What makes a helical minibinder better against the DUF3127 domain protein of Phocaeicola vulgatus

Target, DUF3127 domain-containing protein (possibly one domain of it): MIVEATGKVMQVLSKIEGVSAKTGKAWEKYTYLIEQSGMRPTSLVVSVFNYGEHVGELLNMGDTVIMSLRIEAHFVKDGQKWYNEVTAFNIVSFR
Starting binder, a 92-residue minibinder: SEEDRREIARLFREILRMLRELAEELEEEEMIEEVEEEEEADVGSVSDQERFLLELARFVIRLQRQGKGKKQIKRLERLLKSAWNYIEKMKQ

The two are predicted to dock like this:
Amino acid sequence: MIVEATGKVMQVLSKIEGVSAKTGKAWEKYTYLIEQSGMRPTSLVVSVFNYGEHVGELLNMGDTVIMSLRIEAHFVKDGQKWYNEVTAFNIVSFR
Amino acid sequence: SEEDRREIARLFREILRMLRELAEELEEEEMIEEVEEEEEADVGSVSDQERFLLELARFVIRLQRQGKGKKQIKRLERLLKSAWNYIEKMKQ
Repeated sequence: MIVEATGKVMQVLSKIEGVSAKTGKAWEKYTYLIEQSGMRPTSLVVSVFNYGEHVGELLNMGDTVIMSLRIEAHFVKDGQKWYNEVTAFNIVSFR
Repeated sequence: SEEDRREIARLFREILRMLRELAEELEEEEMIEEVEEEEEADVGSVSDQERFLLELARFVIRLQRQGKGKKQIKRLERLLKSAWNYIEKMKQ
């Protein structure tokens, strides 16, 4: 599922990084807490993958962002659970 | 200030013009119609400039999905950020 969303970067939750065993290319995954304003603000955990020349591109706390989000279910074998992962793949940010 | 409000309106018109041109280049027929409707609106009297700017940015996000027009998209992003700076200045 693909949706568009606007929000504010409230926190940089984590960063993981690695090198793809298949391709040998470096990658980063940043995870952010994004809040959407309203009478009862709602929050979403959003991940961003950075590859190649985009490694090191960071959203900042307080930024307003508009994003294309991909929402996909993943099965975790060890826990035998499904979870949803939300990934942004197009972003415009405002400081 | 009135000067800032006029400059924001000028930036909105320029952003809309560039959005329409790029949408026409990419043959995004629905977006062309949507942008034309916004161009006909009186952008100088928009009551919520921040919300309007974010709606214009939604068009940029949709165009980014095409994977084409990277130069024009970067220009649009700069214009959006300039308008944001004026809007934030007015909140002081």

The site is mostly β-strand. Its strand residues are I2, E4, T6, T64, I66, M67, S68 and F89 through F94, with E57 and R95 in loops. That gives a greasy surface (I66, V92, F94) beside a negative charge at E4. The starting binder covered it with helices 3 and 4. From helix 3, L54, A57 and I61 sat on the hydrophobic part, Q64 touched N90, and R58 and R65 formed salt bridges with E4. From helix 4, L80, K81 and W84 all met F94, and the W84 side chain also hydrogen-bonded to the backbone of R95. Everything here, structures and binding effects alike, is model output and not laboratory measurement. Each step below was compared with the best design so far, the template.

The first step made two substitutions on helix 4, L to V at position 80 and K to S at position 81. The pair was predicted to diminish binding sharply, so the template stayed as it was. Both original side chains had rested on the target's F94, and the model could no longer place the variant reliably. A likely reason is size: valine and serine are both shorter than what they replaced, leaving less to cover a large aromatic ring.

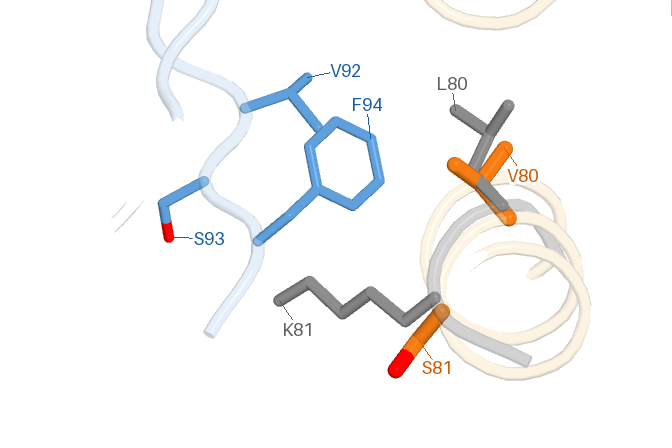
L80V and K81S on binder helix 4, with the new side chains in orange, the old in gray and the target's V92, S93 and F94 in blue; the variant is laid onto the earlier design's pose. Dashes in these pictures mark polar contacts in a single prediction; the discussion ignores those that don't recur across predictions.

Next came three substitutions together: A to Y at position 57, I to F at position 61 and K to N at position 81. The variant scored far below the template and was dropped. A57 had touched the target's I66 and F94, while I61 had reached across E4, I66, M67, S68 and N90 to V92. None of these contacts could be modelled with confidence afterwards. Two bulky aromatic rings may simply have been too large for a closely packed helix, though the change at 81 could have contributed.

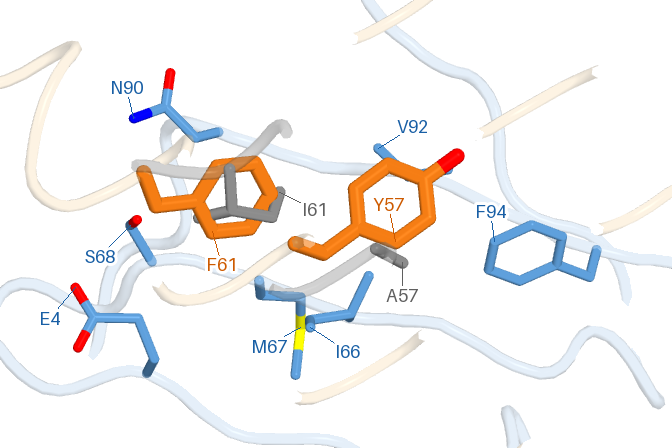
A57Y and I61F on binder helix 3, with the target's E4, I66, M67, S68, N90, V92 and F94.

The third step paired Q to R at position 64 with W to V at position 84. It scored below the template, which was kept. The binder settled into a different pose, where V84 touched the target's T6, T64 and I66, and R64 only grazed S93. W84 had previously covered T64 and F94 and bonded to the backbone of R95. Valine has no ring and cannot form that side-chain hydrogen bond, which plausibly cost the design its anchor.

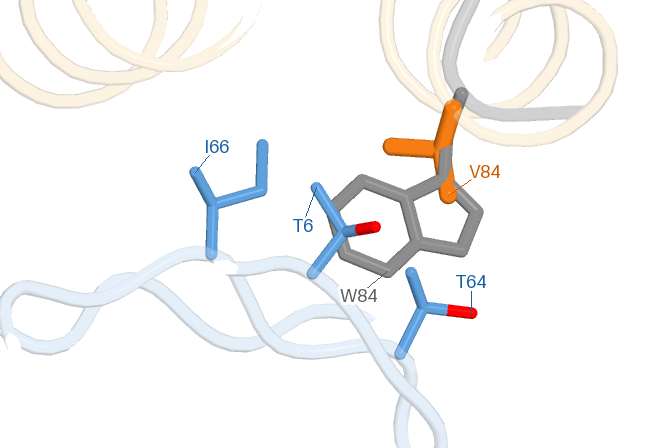
W84V on binder helix 4, with the target's T6, T64 and I66; the old binder is laid onto the new pose.

Then Q became V at position 64 and R became N at position 65, neighbors on helix 3. Predicted binding fell a long way, and the template was unchanged. Q64 had touched the target's N90, and R65 had held a salt bridge with E4; neither position had a trustworthy contact afterwards. Asparagine is neutral, so losing the charge pairing with E4 is a reasonable suspect, but the two changes were not separated.

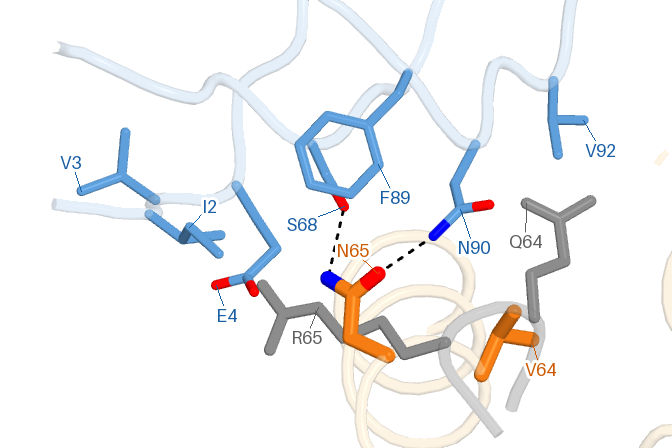
Q64V and R65N on binder helix 3, with the target's I2, V3, E4, S68, F89, N90 and V92.

In the next step, L went to I at position 54 and L to M at position 80. This pair was predicted to boost binding, and both substitutions were carried into the template. I54 kept the target's T64 but let go of F94, which M80 still covered. Elsewhere, A57 gained V92, R62 gained a salt bridge with E4, and Q64 lost N90. The added charge pair may have helped, but the credit can't be divided between the two substitutions.

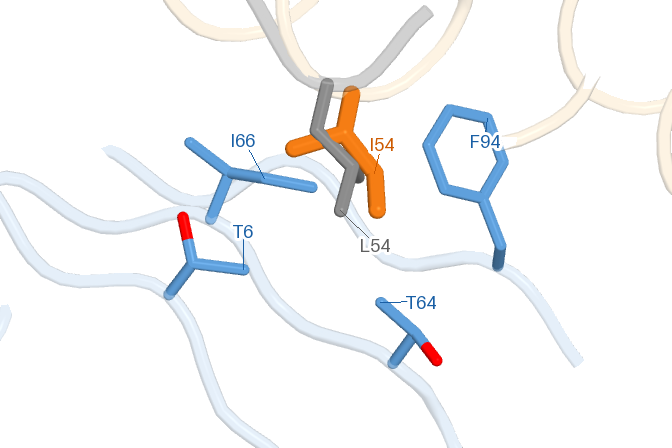
L54I on binder helix 3, with the target's T6, T64, I66 and F94.

Three polar positions changed after that: R to Q at 58, R to E at 62 and E to D at 88. The result scored far below the template and was set aside. R58 had made only light contact with the target's E4, T6 and I66, and E88 had just grazed R95, but R62 had a salt bridge with E4. Glutamate there would set one negative charge against another, the likeliest source of trouble in this set.

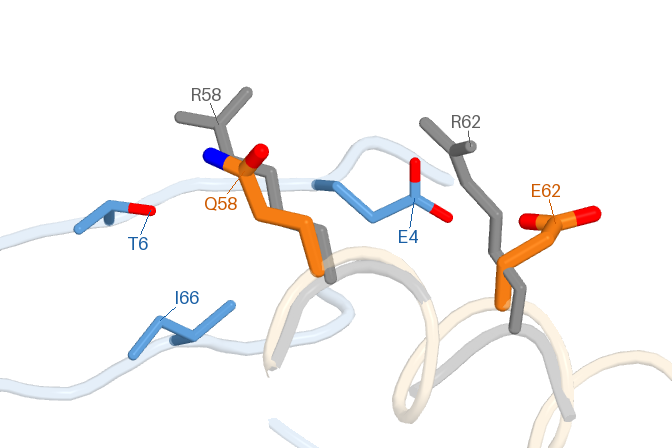
R58Q and R62E on binder helix 3, with the target's E4, T6 and I66.

The following step combined L to A at position 53 with R to Q at position 62. Predicted binding again dropped heavily, and the template stood. L53 had only skimmed the target's F94, whereas R62 had been paired with E4. Glutamine is polar but uncharged, so it could not keep that salt bridge; whether the smaller residue at 53 also mattered is unresolved.

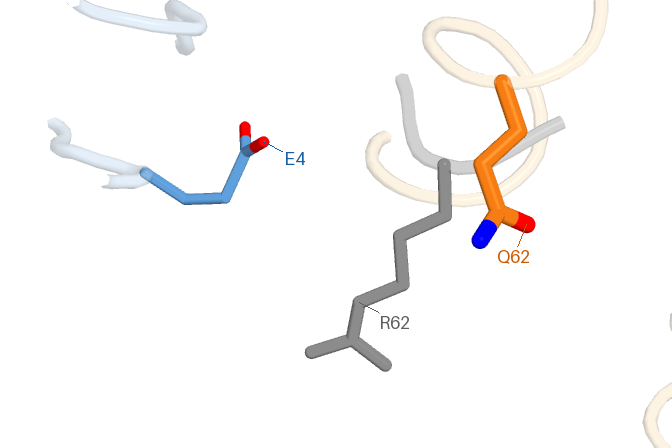
R62Q on binder helix 3, with the target's E4.

Next, I was changed to T at position 54 and I to V at position 61. The pair scored below the template and was not kept. T54 moved from the target's T64 to I66. V61 held I66, N90 and V92, picked up M67 and S68, and lost I91, while Q64 regained N90. The contact list hardly looks poorer, so it doesn't explain the drop; threonine's polarity at a greasy position is one possibility.

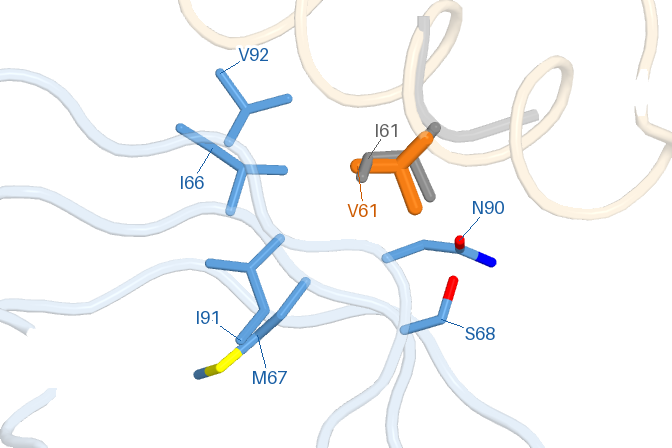
I61V on binder helix 3, with the target's I66, M67, S68, N90, I91 and V92.

A to L at position 57 and R to H at position 65 were tried together next. This was predicted to diminish binding severely, leaving the template in place. A57 had sat against the target's I66, V92 and F94, and R65 had by then only light contact with I2, S68 and N90. As with tyrosine earlier, a larger side chain at 57 may not have fitted, but the histidine change is tangled up in the result.

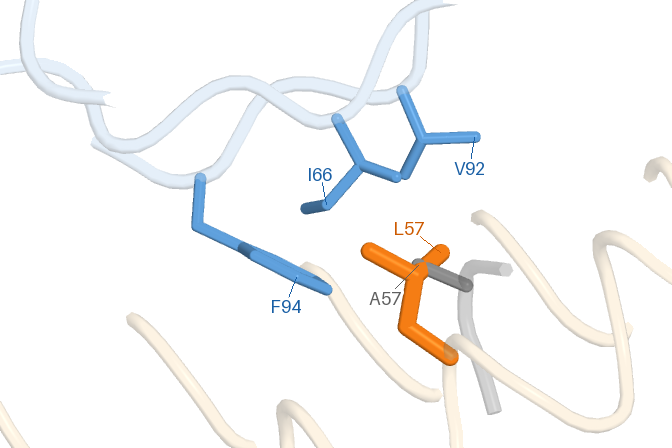
A57L on binder helix 3, with the target's I66, V92 and F94; the variant is laid onto the earlier design's pose.

The next step put M in place of I at position 61 and W in place of R at position 62. It scored far below the template and went no further. I61 had covered the target's I66, N90, I91 and V92, next to the R62 salt bridge with E4. Tryptophan carries no charge to answer E4, which probably hurt, and the methionine may have added to it.

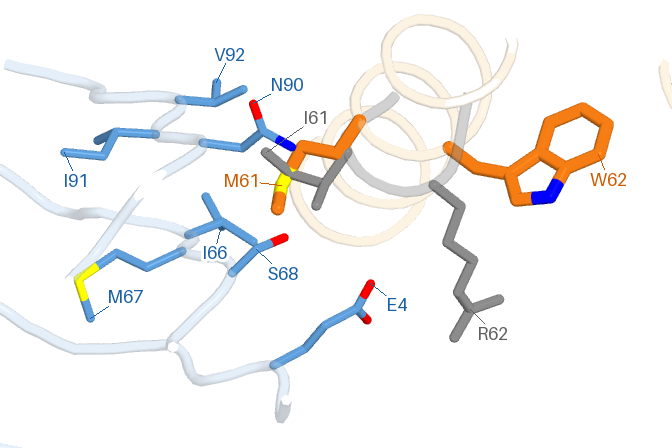
I61M and R62W on binder helix 3, with the target's E4, I66, M67, S68, N90, I91 and V92.

Position 54 then went from I back to L, along with E to Q at position 77 on helix 4. The variant scored below the template, so I54 and E77 stayed. L54 touched the target's I66 and F94 instead of T64, V60 gained V92, and Q77 merely skimmed I91 and V92. On paper that is more contact, not less, so the contacts don't account for the loss.

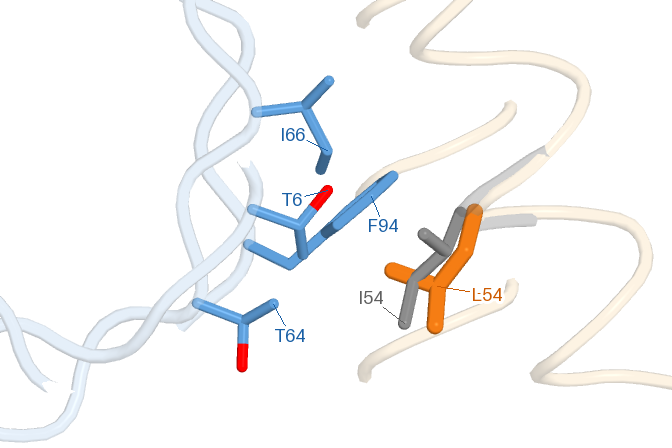
I54L on binder helix 3, with the target's T6, T64, I66 and F94.

Another triple followed: R to L at position 58, Q to M at position 64 and E to Q at position 88. Binding was predicted to improve, and all three entered the template. L58 settled firmly on the target's E4, T6 and I66, where R58 had made only light contact, and M64 did the same on N90. L53 gained F94 and R65 gained I2, while I54 lost T64 and residue 88 still just brushed R95. Greater hydrophobic cover is the natural reading, though no single substitution was isolated.

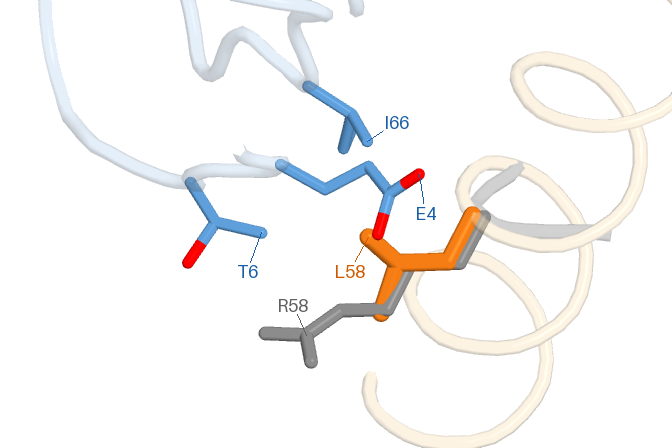
R58L on binder helix 3, with the target's E4, T6 and I66.

The next step brought I to M at position 61 again, this time with K to D at position 81. The score fell far below the template, which was retained. I61 had spanned the target's I66 through S68 and N90 through V92, and K81 had lain on F94. Aspartate is shorter than lysine and of opposite charge, so it is a poor stand-in there, while flexible methionine had now accompanied two large losses at 61.

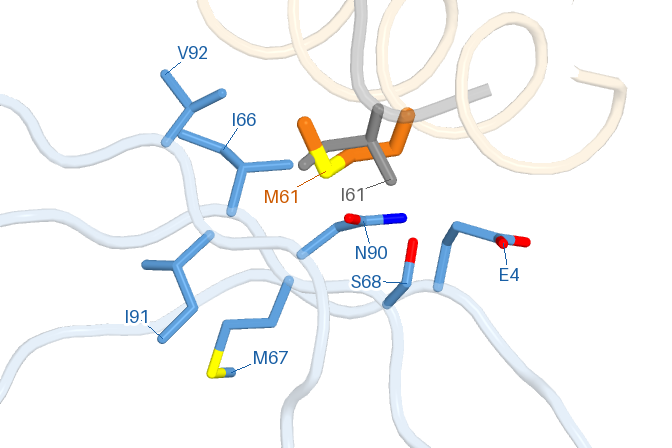
I61M on binder helix 3, with the target's E4, I66, M67, S68, N90, I91 and V92.

R to M at position 62 and M to V at position 64 came next. The pair scored below the template and was left behind. V64 still touched the target's N90, and I54 regained T64, but I61 lost S68 and I91, and M62 had no lasting contact. R62 had only been brushing E4 by this point, yet giving up its positive charge beside that acid may still have counted.

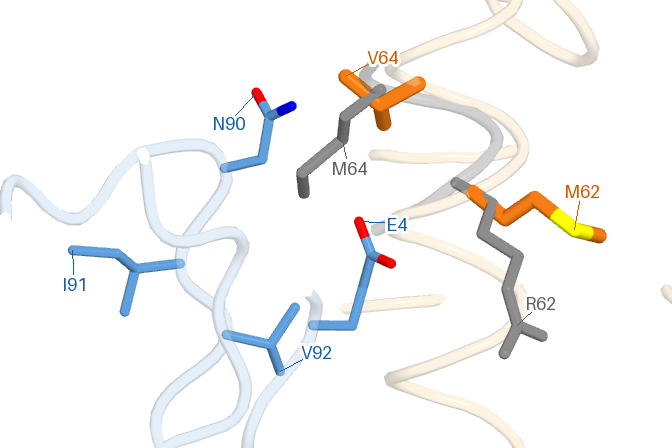
R62M and M64V on binder helix 3, with the target's E4, N90, I91 and V92.

The following step joined E to L at position 38, on helix 2, with I to V at position 61. It was predicted to boost binding, and both substitutions were adopted. Residue 38 had no lasting contact with the target before or after. V61 kept I66, M67, S68 and V92 but gave up N90 and I91, while I54 gained T6 and T64 and R62 rested on E4 again. Slimmer valine may have let the neighboring residues settle closer, but any share owed to L38 is unknown.

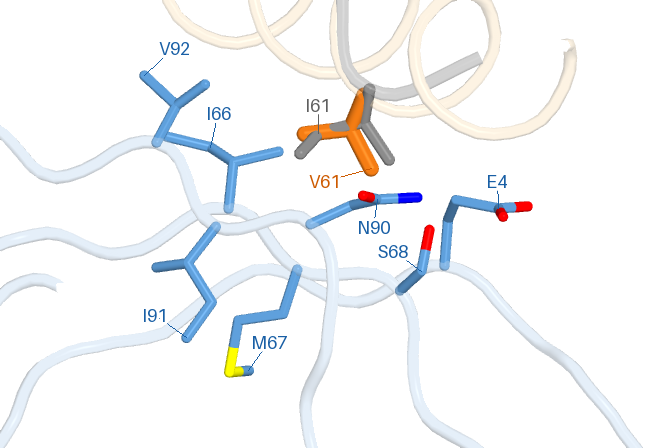
I61V on binder helix 3, with the target's E4, I66, M67, S68, N90, I91 and V92.

Then A became D at position 9, on helix 1, and E became V at position 77. The score was practically level with the template, which was kept. Position 9 never met the target, and position 77 only skimmed V92 in either form. M80 did lose its contact with V92, but edits this far out on the margin had little to act on.

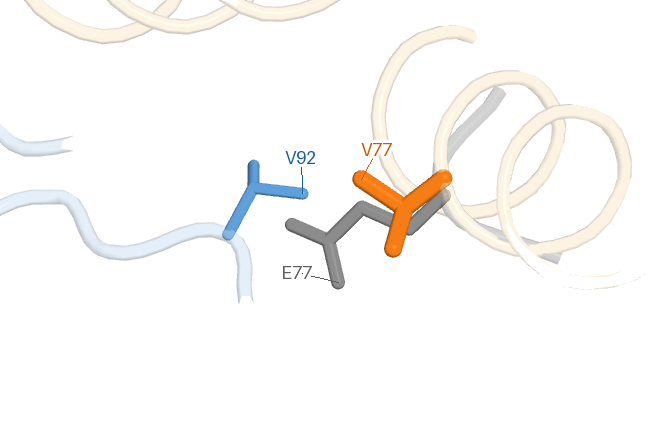
E77V on binder helix 4, with the target's V92.

That was the final step, so the best design is the one carrying L54I, R58L, I61V, Q64M, L80M, E38L and E88Q. It scored far above the starting binder.

Final binder: SEEDRREIARLFREILRMLRELAEELEEEEMIEEVEELEEADVGSVSDQERFLIELALFVVRLMRQGKGKKQIKRLERLMKSAWNYIQKMKQ

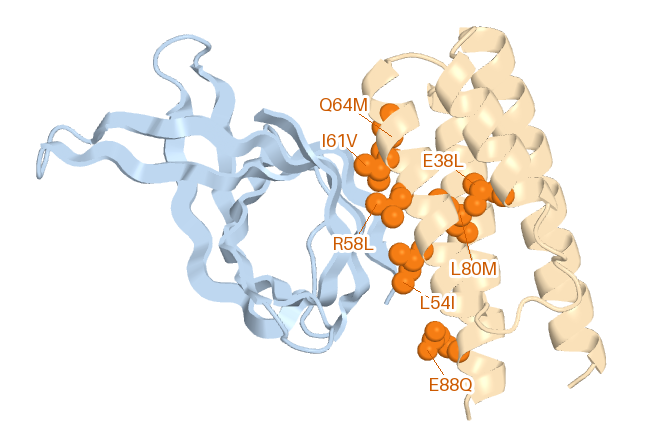
The whole final complex, with the target in pale blue, the binder in pale orange and the side chains that differ from the start as orange spheres.

So what does this target want from a binder? The predictions favor a greasy helix 3 face with positive charge beside it. For the hydrophobic strands, they favor isoleucine at 54 (leucine and threonine both came with losses), leucine at 58 over T6 and I66, and small alanine at 57, where tyrosine and leucine each accompanied a collapse. Position 61 seems to suit a branched side chain: valine appeared in one loss and one gain, while phenylalanine and methionine appeared only in large losses. Methionine at 64 looks useful on N90, and leucine at 53 is worth keeping on F94.

Arginine at 62 and 65 answers the target's E4, and every replacement tried at either position came with a lower score. On helix 4, methionine at 80 and tryptophan at 84 cover F94, with W84 also bonding to the backbone of R95. Lysine at 81 lies on F94 and, in the final model, pairs with E57; serine, asparagine and aspartate there all went with large losses. The things to avoid, then, are negative or neutral residues facing E4, bulk at 57, and short side chains opposite F94. Nearly all of these substitutions were tested in company, so treat each preference as a strong hint, not a proven rule.